# Side-chain changes in a minibinder against the protease Prp

The target is the ribosomal processing cysteine protease Prp from Eubacteriales.

Target sequence: MICAEFFKKGGKLIGFSISGHSGAACSGRDIVCAAVSSAAYLTANTVTDVIGVKAGVSAGGGRMELTVPDSGADKCAVTLKGFRLHMEGLRKQYPEYLHVHDTEV

Starting binder sequence: SLPLSQEDAEAFAEGILDALSPGSAEEKIARVEAVRELLRQFVEGLLEAAGDDEEIRAAFRRAHRHMTRVLDIARARLEAEIQ

A model of the two together, with the target as the first chain:
Amino acid sequence: MICAEFFKKGGKLIGFSISGHSGAACSGRDIVCAAVSSAAYLTANTVTDVIGVKAGVSAGGGRMELTVPDSGADKCAVTLKGFRLHMEGLRKQYPEYLHVHDTEV
Amino acid sequence: SLPLSQEDAEAFAEGILDALSPGSAEEKIARVEAVRELLRQFVEGLLEAAGDDEEIRAAFRRAHRHMTRVLDIARARLEAEIQ
């Protein structure tokens, strides 16, 4: 089970965390894991290197997390919202392998 | 920073291959292409949401080219296993 958690502050998306097991997955989970990881990396890369917002990024141990400072949230809104919508689309295709939820921080 | 280096792209390609777990090289290549299509759909949605903002559209296209290169590396390594 892969979990995509989106962080909100005052109704604005300010980050996400991707977590879950990557070891003994079935073939359907293998595709979902790779699709989630590639989309998360594209999102983080866009935020940090192209939009140029100094985000906190950590990755390792089957977990990836990105957080943007409040001052950068508006610049990243389209990017983060698009990523969340994509995760919802993947969840509809693969409901047994992916959960998506929001957390107010 | 945007990791355009060959070393960074190769490291991420290894992560993709690890995530695709057991199967023949041919089966894993099919999974890489399924991931490529899902990534294309993701970028298409981002471009639609960007509307006329050419700066952000250019950003999404650059990130897409980088990820395409990563998937190409992953596929090439699987093709080498067949030979």
């Amino acid at each position: 089970m892969i979990c995509a958690e989106f962080f909100k502050k005052g109704g604005k998306l300010i980050g996400f965390s991707i977590s879950g097991h990557s070891g003994a997955a079935c073939s359907g989970r293998d595709i979902v894991c790779a699709a989630v990881s590639s989309a998360a990396y594209l999102t983080a890369n866009t935020v940090t290197d192209v939009i140029g917002v100094k985000a906190g990024v950590s990755a390792g141990g089957g977990r990836m997390e990105l957080t943007v400072p409040d001052s950068g949230a508006d610049k990243c809104a389209v990017t983060l919202k698009g990523f969340r919508l994509h995760m919802e689309g993947l969840r509809k295709q693969y409901p047994e392998y992916l959960h998506v939820h929001d957390t107010e921080v | 920073s945007l990791p355009l280096s060959q070393e960074d792209a190769e490291a991420f390609a290894e992560g993709i291959l690890d995530a695709l777990s057991p199967g023949s090289a041919e089966e894993k290549i099919a999974r890489v292409e399924a991931v490529r299509e899902l990534l294309r759909q993701f970028v298409e949605g981002l471009l639609e949401a960007a509307g006329d903002d050419e700066e952000i559209r250019a950003a999404f296209r650059r990130a897409h080219r980088h990820m395409t290169r990563v998937l190409d590396i992953a596929r090439a390594r699987l093709e080498a296993e067949i030979q």

Every structure and binding outcome described here is a computational prediction, not a measurement.

## 1. L20V

The binder's loop residue L20 grazes target D30 and A34. Carrying L20V, the binder is predicted to attach about as firmly as the starting design. Valine still brushes D30, so shortening this marginal side chain probably costs little. The starting design is retained.

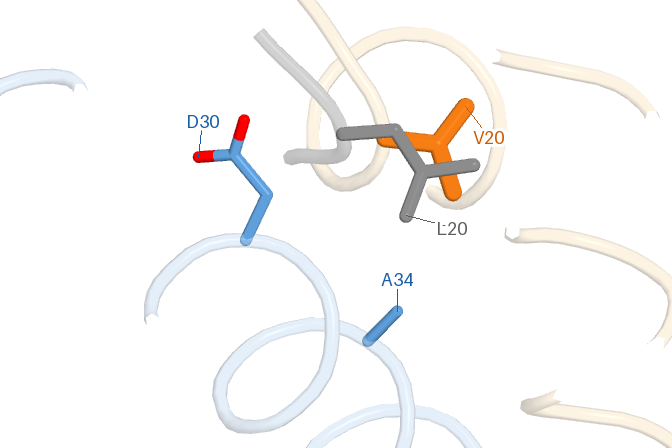
L20V beside target D30 and A34, with the old side chain gray, the new one orange and target residues blue. Throughout, dashed lines are the polar contacts of just the one model drawn; only those that persist from model to model count as bonds in the text.

## 2. P3K

P3, in the binder's N-terminal loop, lightly touches target D49. The predicted effect of P3K on binding is neutral. Despite its complementary charge, lysine also only skims D49, although binder R62 now meets target V50. Proline stays.

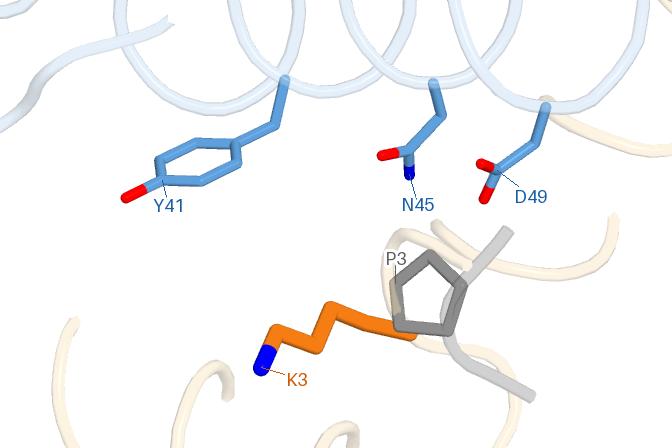
P3K near target Y41, N45 and D49.

## 3. F42V

F42, on binder helix 2, nestles among target A39, L42, F83 and H86. The F42V variant's modelled grip is far looser than before, and the change is dropped. No reliable binding pose emerges. Valine is probably too short to fill this largely hydrophobic site.

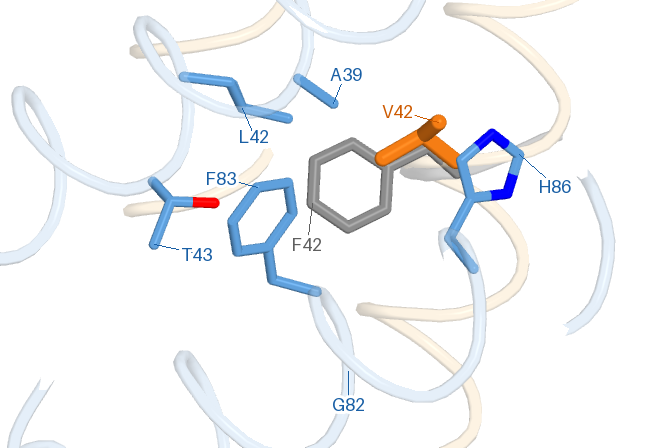
F42V among target A39, L42, F83 and H86.

## 4. S1Y+A59I

The binder's terminal S1 grazes target D49, while A59 on helix 3 rests against target V50. With S1Y+A59I, the binder is expected to attach less firmly, so neither change is kept. Its placement is uncertain, and the loss cannot be assigned to either larger side chain.

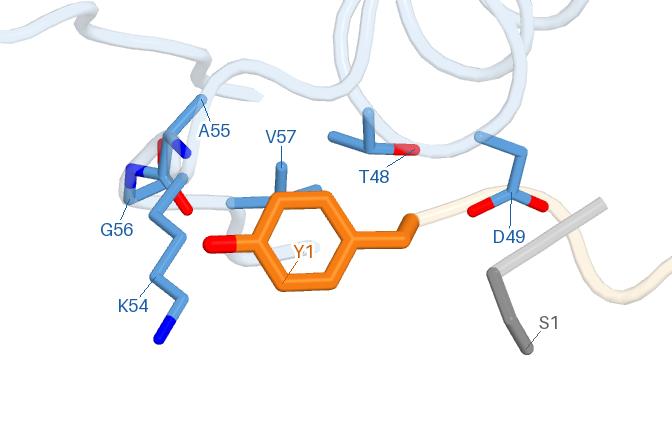
S1Y, laid onto the earlier design's pose, near target T48, D49 and V57.

## 5. A34I+I56L

Binder A34, on helix 2, has no steady target contact, and I56, on helix 3, leans on target I51. The computed effect of A34I+I56L is strongly favorable, making this candidate the best design so far. I34 reaches target I31, L56 touches target V78 as well as I51, and binder L20 settles against target A34. Broader hydrophobic contact is the likely reason, though the two contributions cannot be separated.

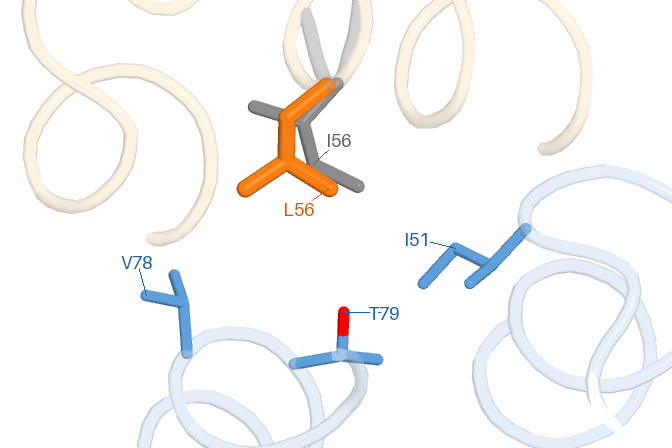
I56L beside target I51, V78 and T79.

## 6. R31Y

R31, on binder helix 2, lies against target I31. The R31Y variant's predicted grip is looser than that of the best design so far. Tyrosine keeps I31 and adds target R29, but binder L2 and A19 lose contacts. Arginine, which stays, may better suit a surface bearing the acidic target D30.

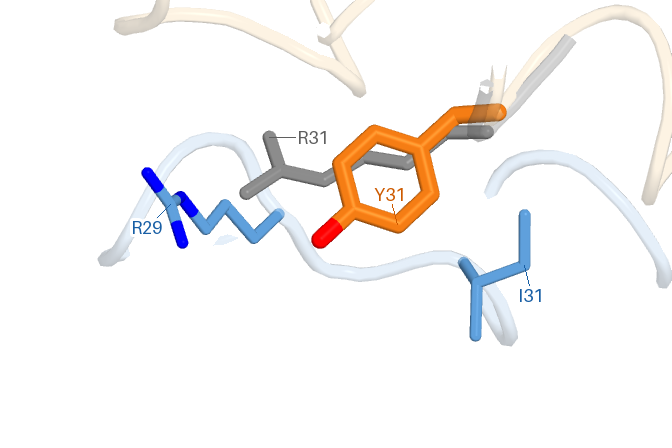
R31Y beside target R29 and I31.

## 7. F42M

The ring of binder F42 contacts target A39, L42, F83 and H86. Carrying F42M, the binder is predicted to attach less firmly. Methionine loses L42 while keeping the other partners, suggesting that a flexible chain fills the site less completely than a broad ring. Phenylalanine remains.

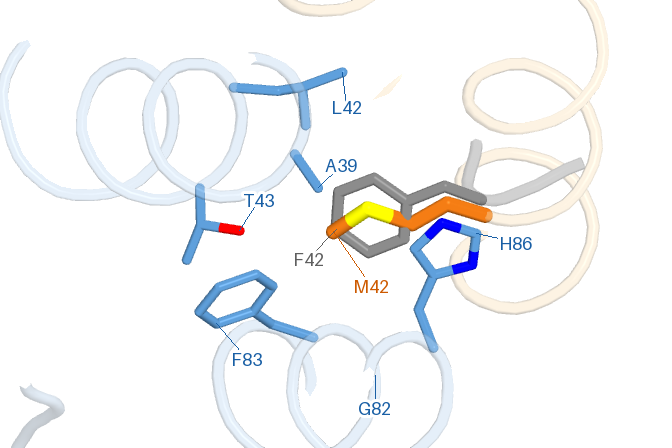
F42M among target A39, L42, F83 and H86.

## 8. L38V

L38, on binder helix 2, presses against target L90. The modelled effect of L38V on binding is detrimental, so leucine is retained. Valine only brushes target A35, H86 and L90, and binder A19 loses target C33. Leucine's extra reach appears to matter, and valine's lower helix propensity may add to the cost.

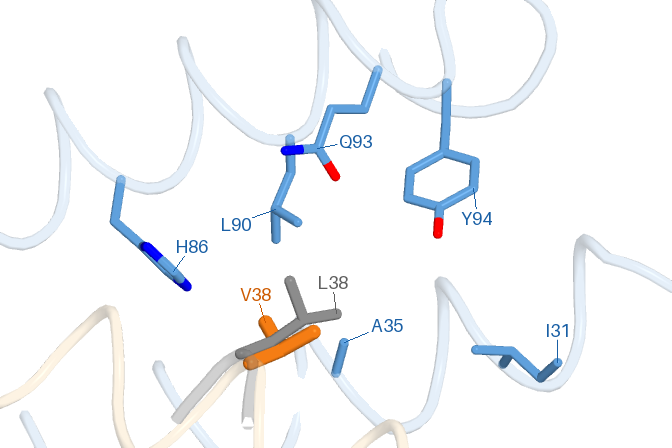
L38V near target A35, H86 and L90.

## 9. A49L

Farther along helix 2, binder A49 makes glancing contact with target V78. The A49L variant's predicted grip is tighter than before. Leucine extends to target K81 and L85, probably burying nonpolar surface beyond alanine's reach, including the hydrocarbon part of the lysine. A49L joins A34I+I56L in the best design so far.

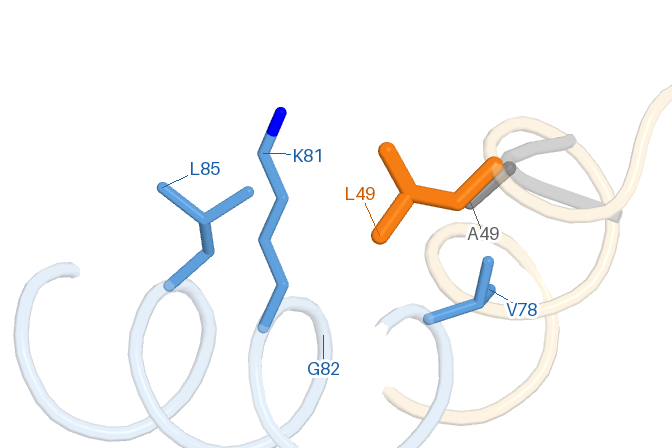
A49L beside target V78, K81, G82 and L85.

## 10. F12Q

F12, on binder helix 1, sits against target S38 and Y41. Carrying F12Q, the binder is expected to attach far more firmly, and the change is carried forward.

Glutamine keeps the Y41 contact and forms a hydrogen bond to target N45. The binder's N-terminal loop also engages: P3 meets target D49, while L4 contacts target V50 and hydrogen-bonds to D49 through its backbone. These gains apparently outweigh the loss of binder H66's hydrogen bond to Y41 and binder L56's contact with target I51.

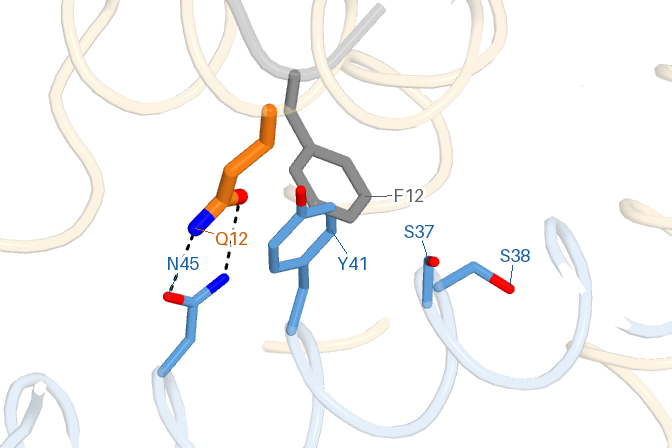
F12Q beside target S37, S38, Y41 and N45.

## 11. P3E+D8P

Binder P3 now rests on target D49, and binder D8, on helix 1, holds a like charge close to that same aspartate. The predicted effect of P3E+D8P is strongly detrimental, and both are discarded. Neither new residue keeps a steady target contact. Binder L4 leaves target N45 and D49 for V57 and M64, losing its backbone hydrogen bond. Relocating a proline may reshape this segment enough to outweigh any relief of repulsion, but neither change is tested alone.

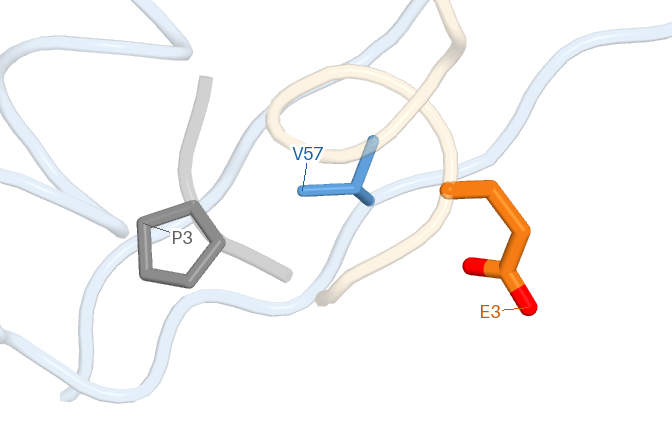
P3E near target V57, with the old binder laid onto the new pose.

## 12. R62Y+A63I

On binder helix 3, R62 skims target V50 and A63 abuts target L42. The R62Y+A63I variant's computed grip is looser than before, so the pair is set aside. Y62 lies against V50 and I63 adds target N45, yet binder L4 loses V50 and its hydrogen bond to target D49. The added bulk may compete with the N-terminal loop for the same surface.

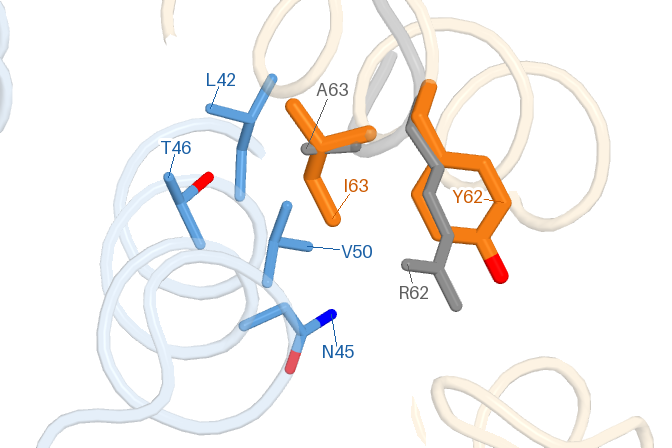
R62Y+A63I beside target L42, N45, T46 and V50.

## 13. A19G

A19, on binder helix 1, fits against target C33 and A34. With A19G, the binder is predicted to attach less firmly. Glycine loses both contacts, and binder I16 parts from target S37 and Y41, despite some gains elsewhere. Alanine is kept; its methyl group probably both fills space and steadies the helix.

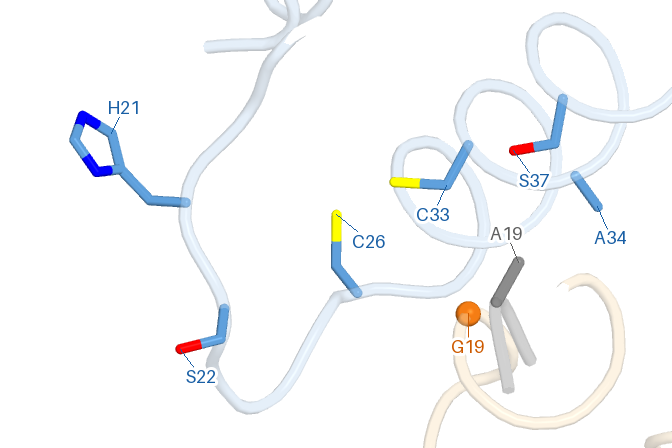
A19G near target C33, A34 and S37.

## 14. I16K

I16, also on binder helix 1, lies across target S37, S38 and Y41. The modelled effect of I16K on binding is severely detrimental, so isoleucine stays. The variant cannot be placed reliably on the target. A plausible cause is the cost of burying a charge where none of those partners can neutralize it.

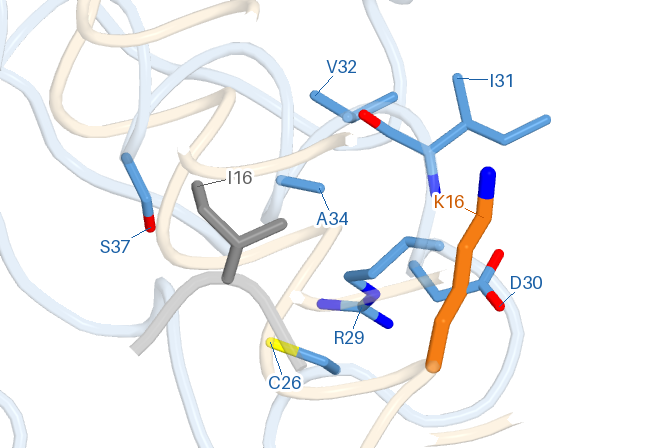
I16K, laid onto the earlier design's pose, with target D30, A34 and S37.

## 15. R31Y+F60V

In the best design so far, binder R31 contacts target I31 and forms a salt bridge with target D30. F60, on binder helix 3, covers target T46, V78 and T79. The R31Y+F60V variant's predicted grip is looser than before, and neither change is adopted. Y31 retains only I31, V60 merely grazes T46, and the N-terminal loop sheds contacts. Both the lost salt bridge and the missing phenyl ring may matter, but R31Y alone is unfavorable in candidate 6, so the cost of F60V is uncertain.

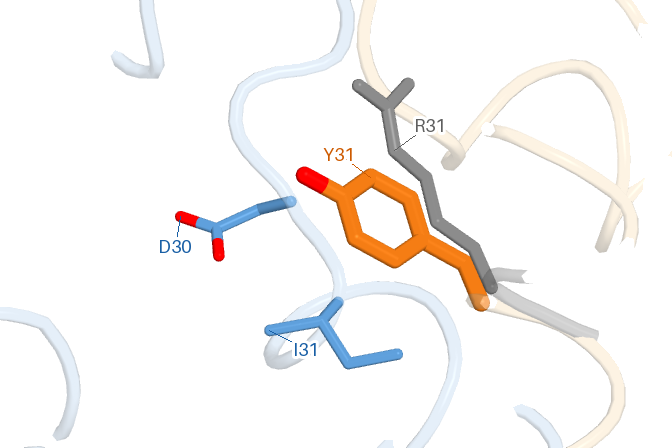
R31Y beside target D30 and I31.

## 16. L4K+F42S

The binder's loop residue L4 touches target N45, D49 and V50, with a backbone hydrogen bond to D49. Binder F42 sits among target A39, L42, F83 and H86. Carrying L4K+F42S, the binder is expected to attach far less firmly, and the pair is rejected. K4 has no steady contact, S42 keeps only H86, and binder Q12 loses its hydrogen bond to N45. Lost hydrophobic packing is the likely cause, consistent with the other F42 variants, although the share due to L4K is unknown.

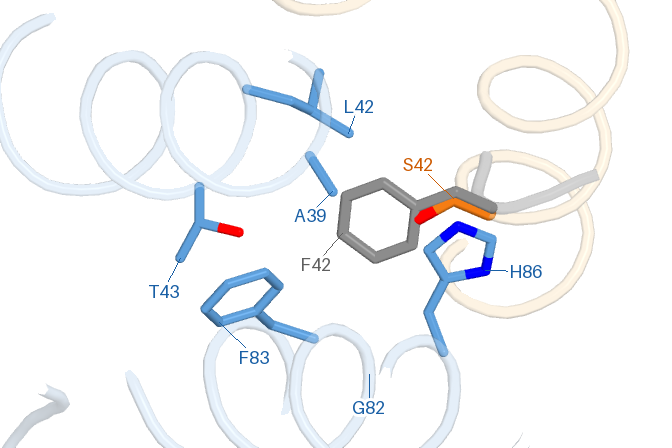
F42S among target A39, L42, F83 and H86.

## What the target wants from a binder

The best design overall is candidate 10, which carries F12Q+A34I+A49L+I56L and is predicted to bind far better than the starting design.

Its sequence: SLPLSQEDAEAQAEGILDALSPGSAEEKIARVEIVRELLRQFVEGLLELAGDDEELRAAFRRAHRHMTRVLDIARARLEAEIQ

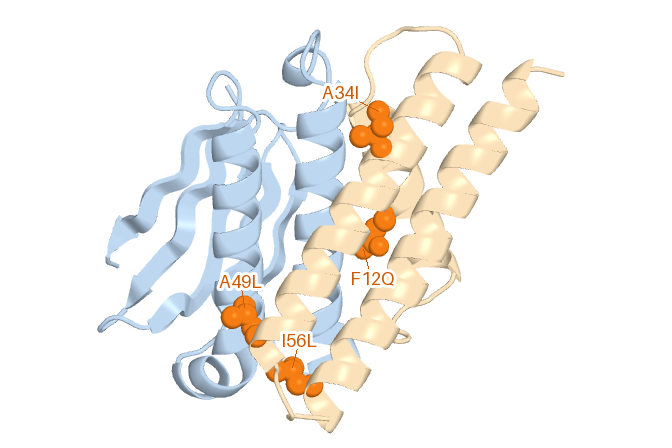
The whole final complex, with the target pale blue, the binder pale orange and side chains that differ from the start as orange spheres.

The predictions favor a long hydrophobic face on binder helix 2: phenylalanine at 42 against target A39, L42, F83 and H86, leucine at 38 reaching target L90, and leucine at 49 reaching target K81 and L85. Binder I34 and L56 are favored as a pair, and binder F60 contributes packing whose value is not isolated. On helix 1, they favor a nonpolar side chain at 16 and alanine over glycine at 19.

The favored polar groups have specific partners: glutamine at binder position 12 with target N45, arginine at 31 with target D30, and the backbone of binder L4 with target D49.

The predictions argue against trimming binder positions 19, 38 or 42, or placing lysine at 16 or tyrosine at 31. They also disfavor combinations that dislodge the N-terminal loop, including added bulk at 62 and 63, even when the new side chains make contacts of their own.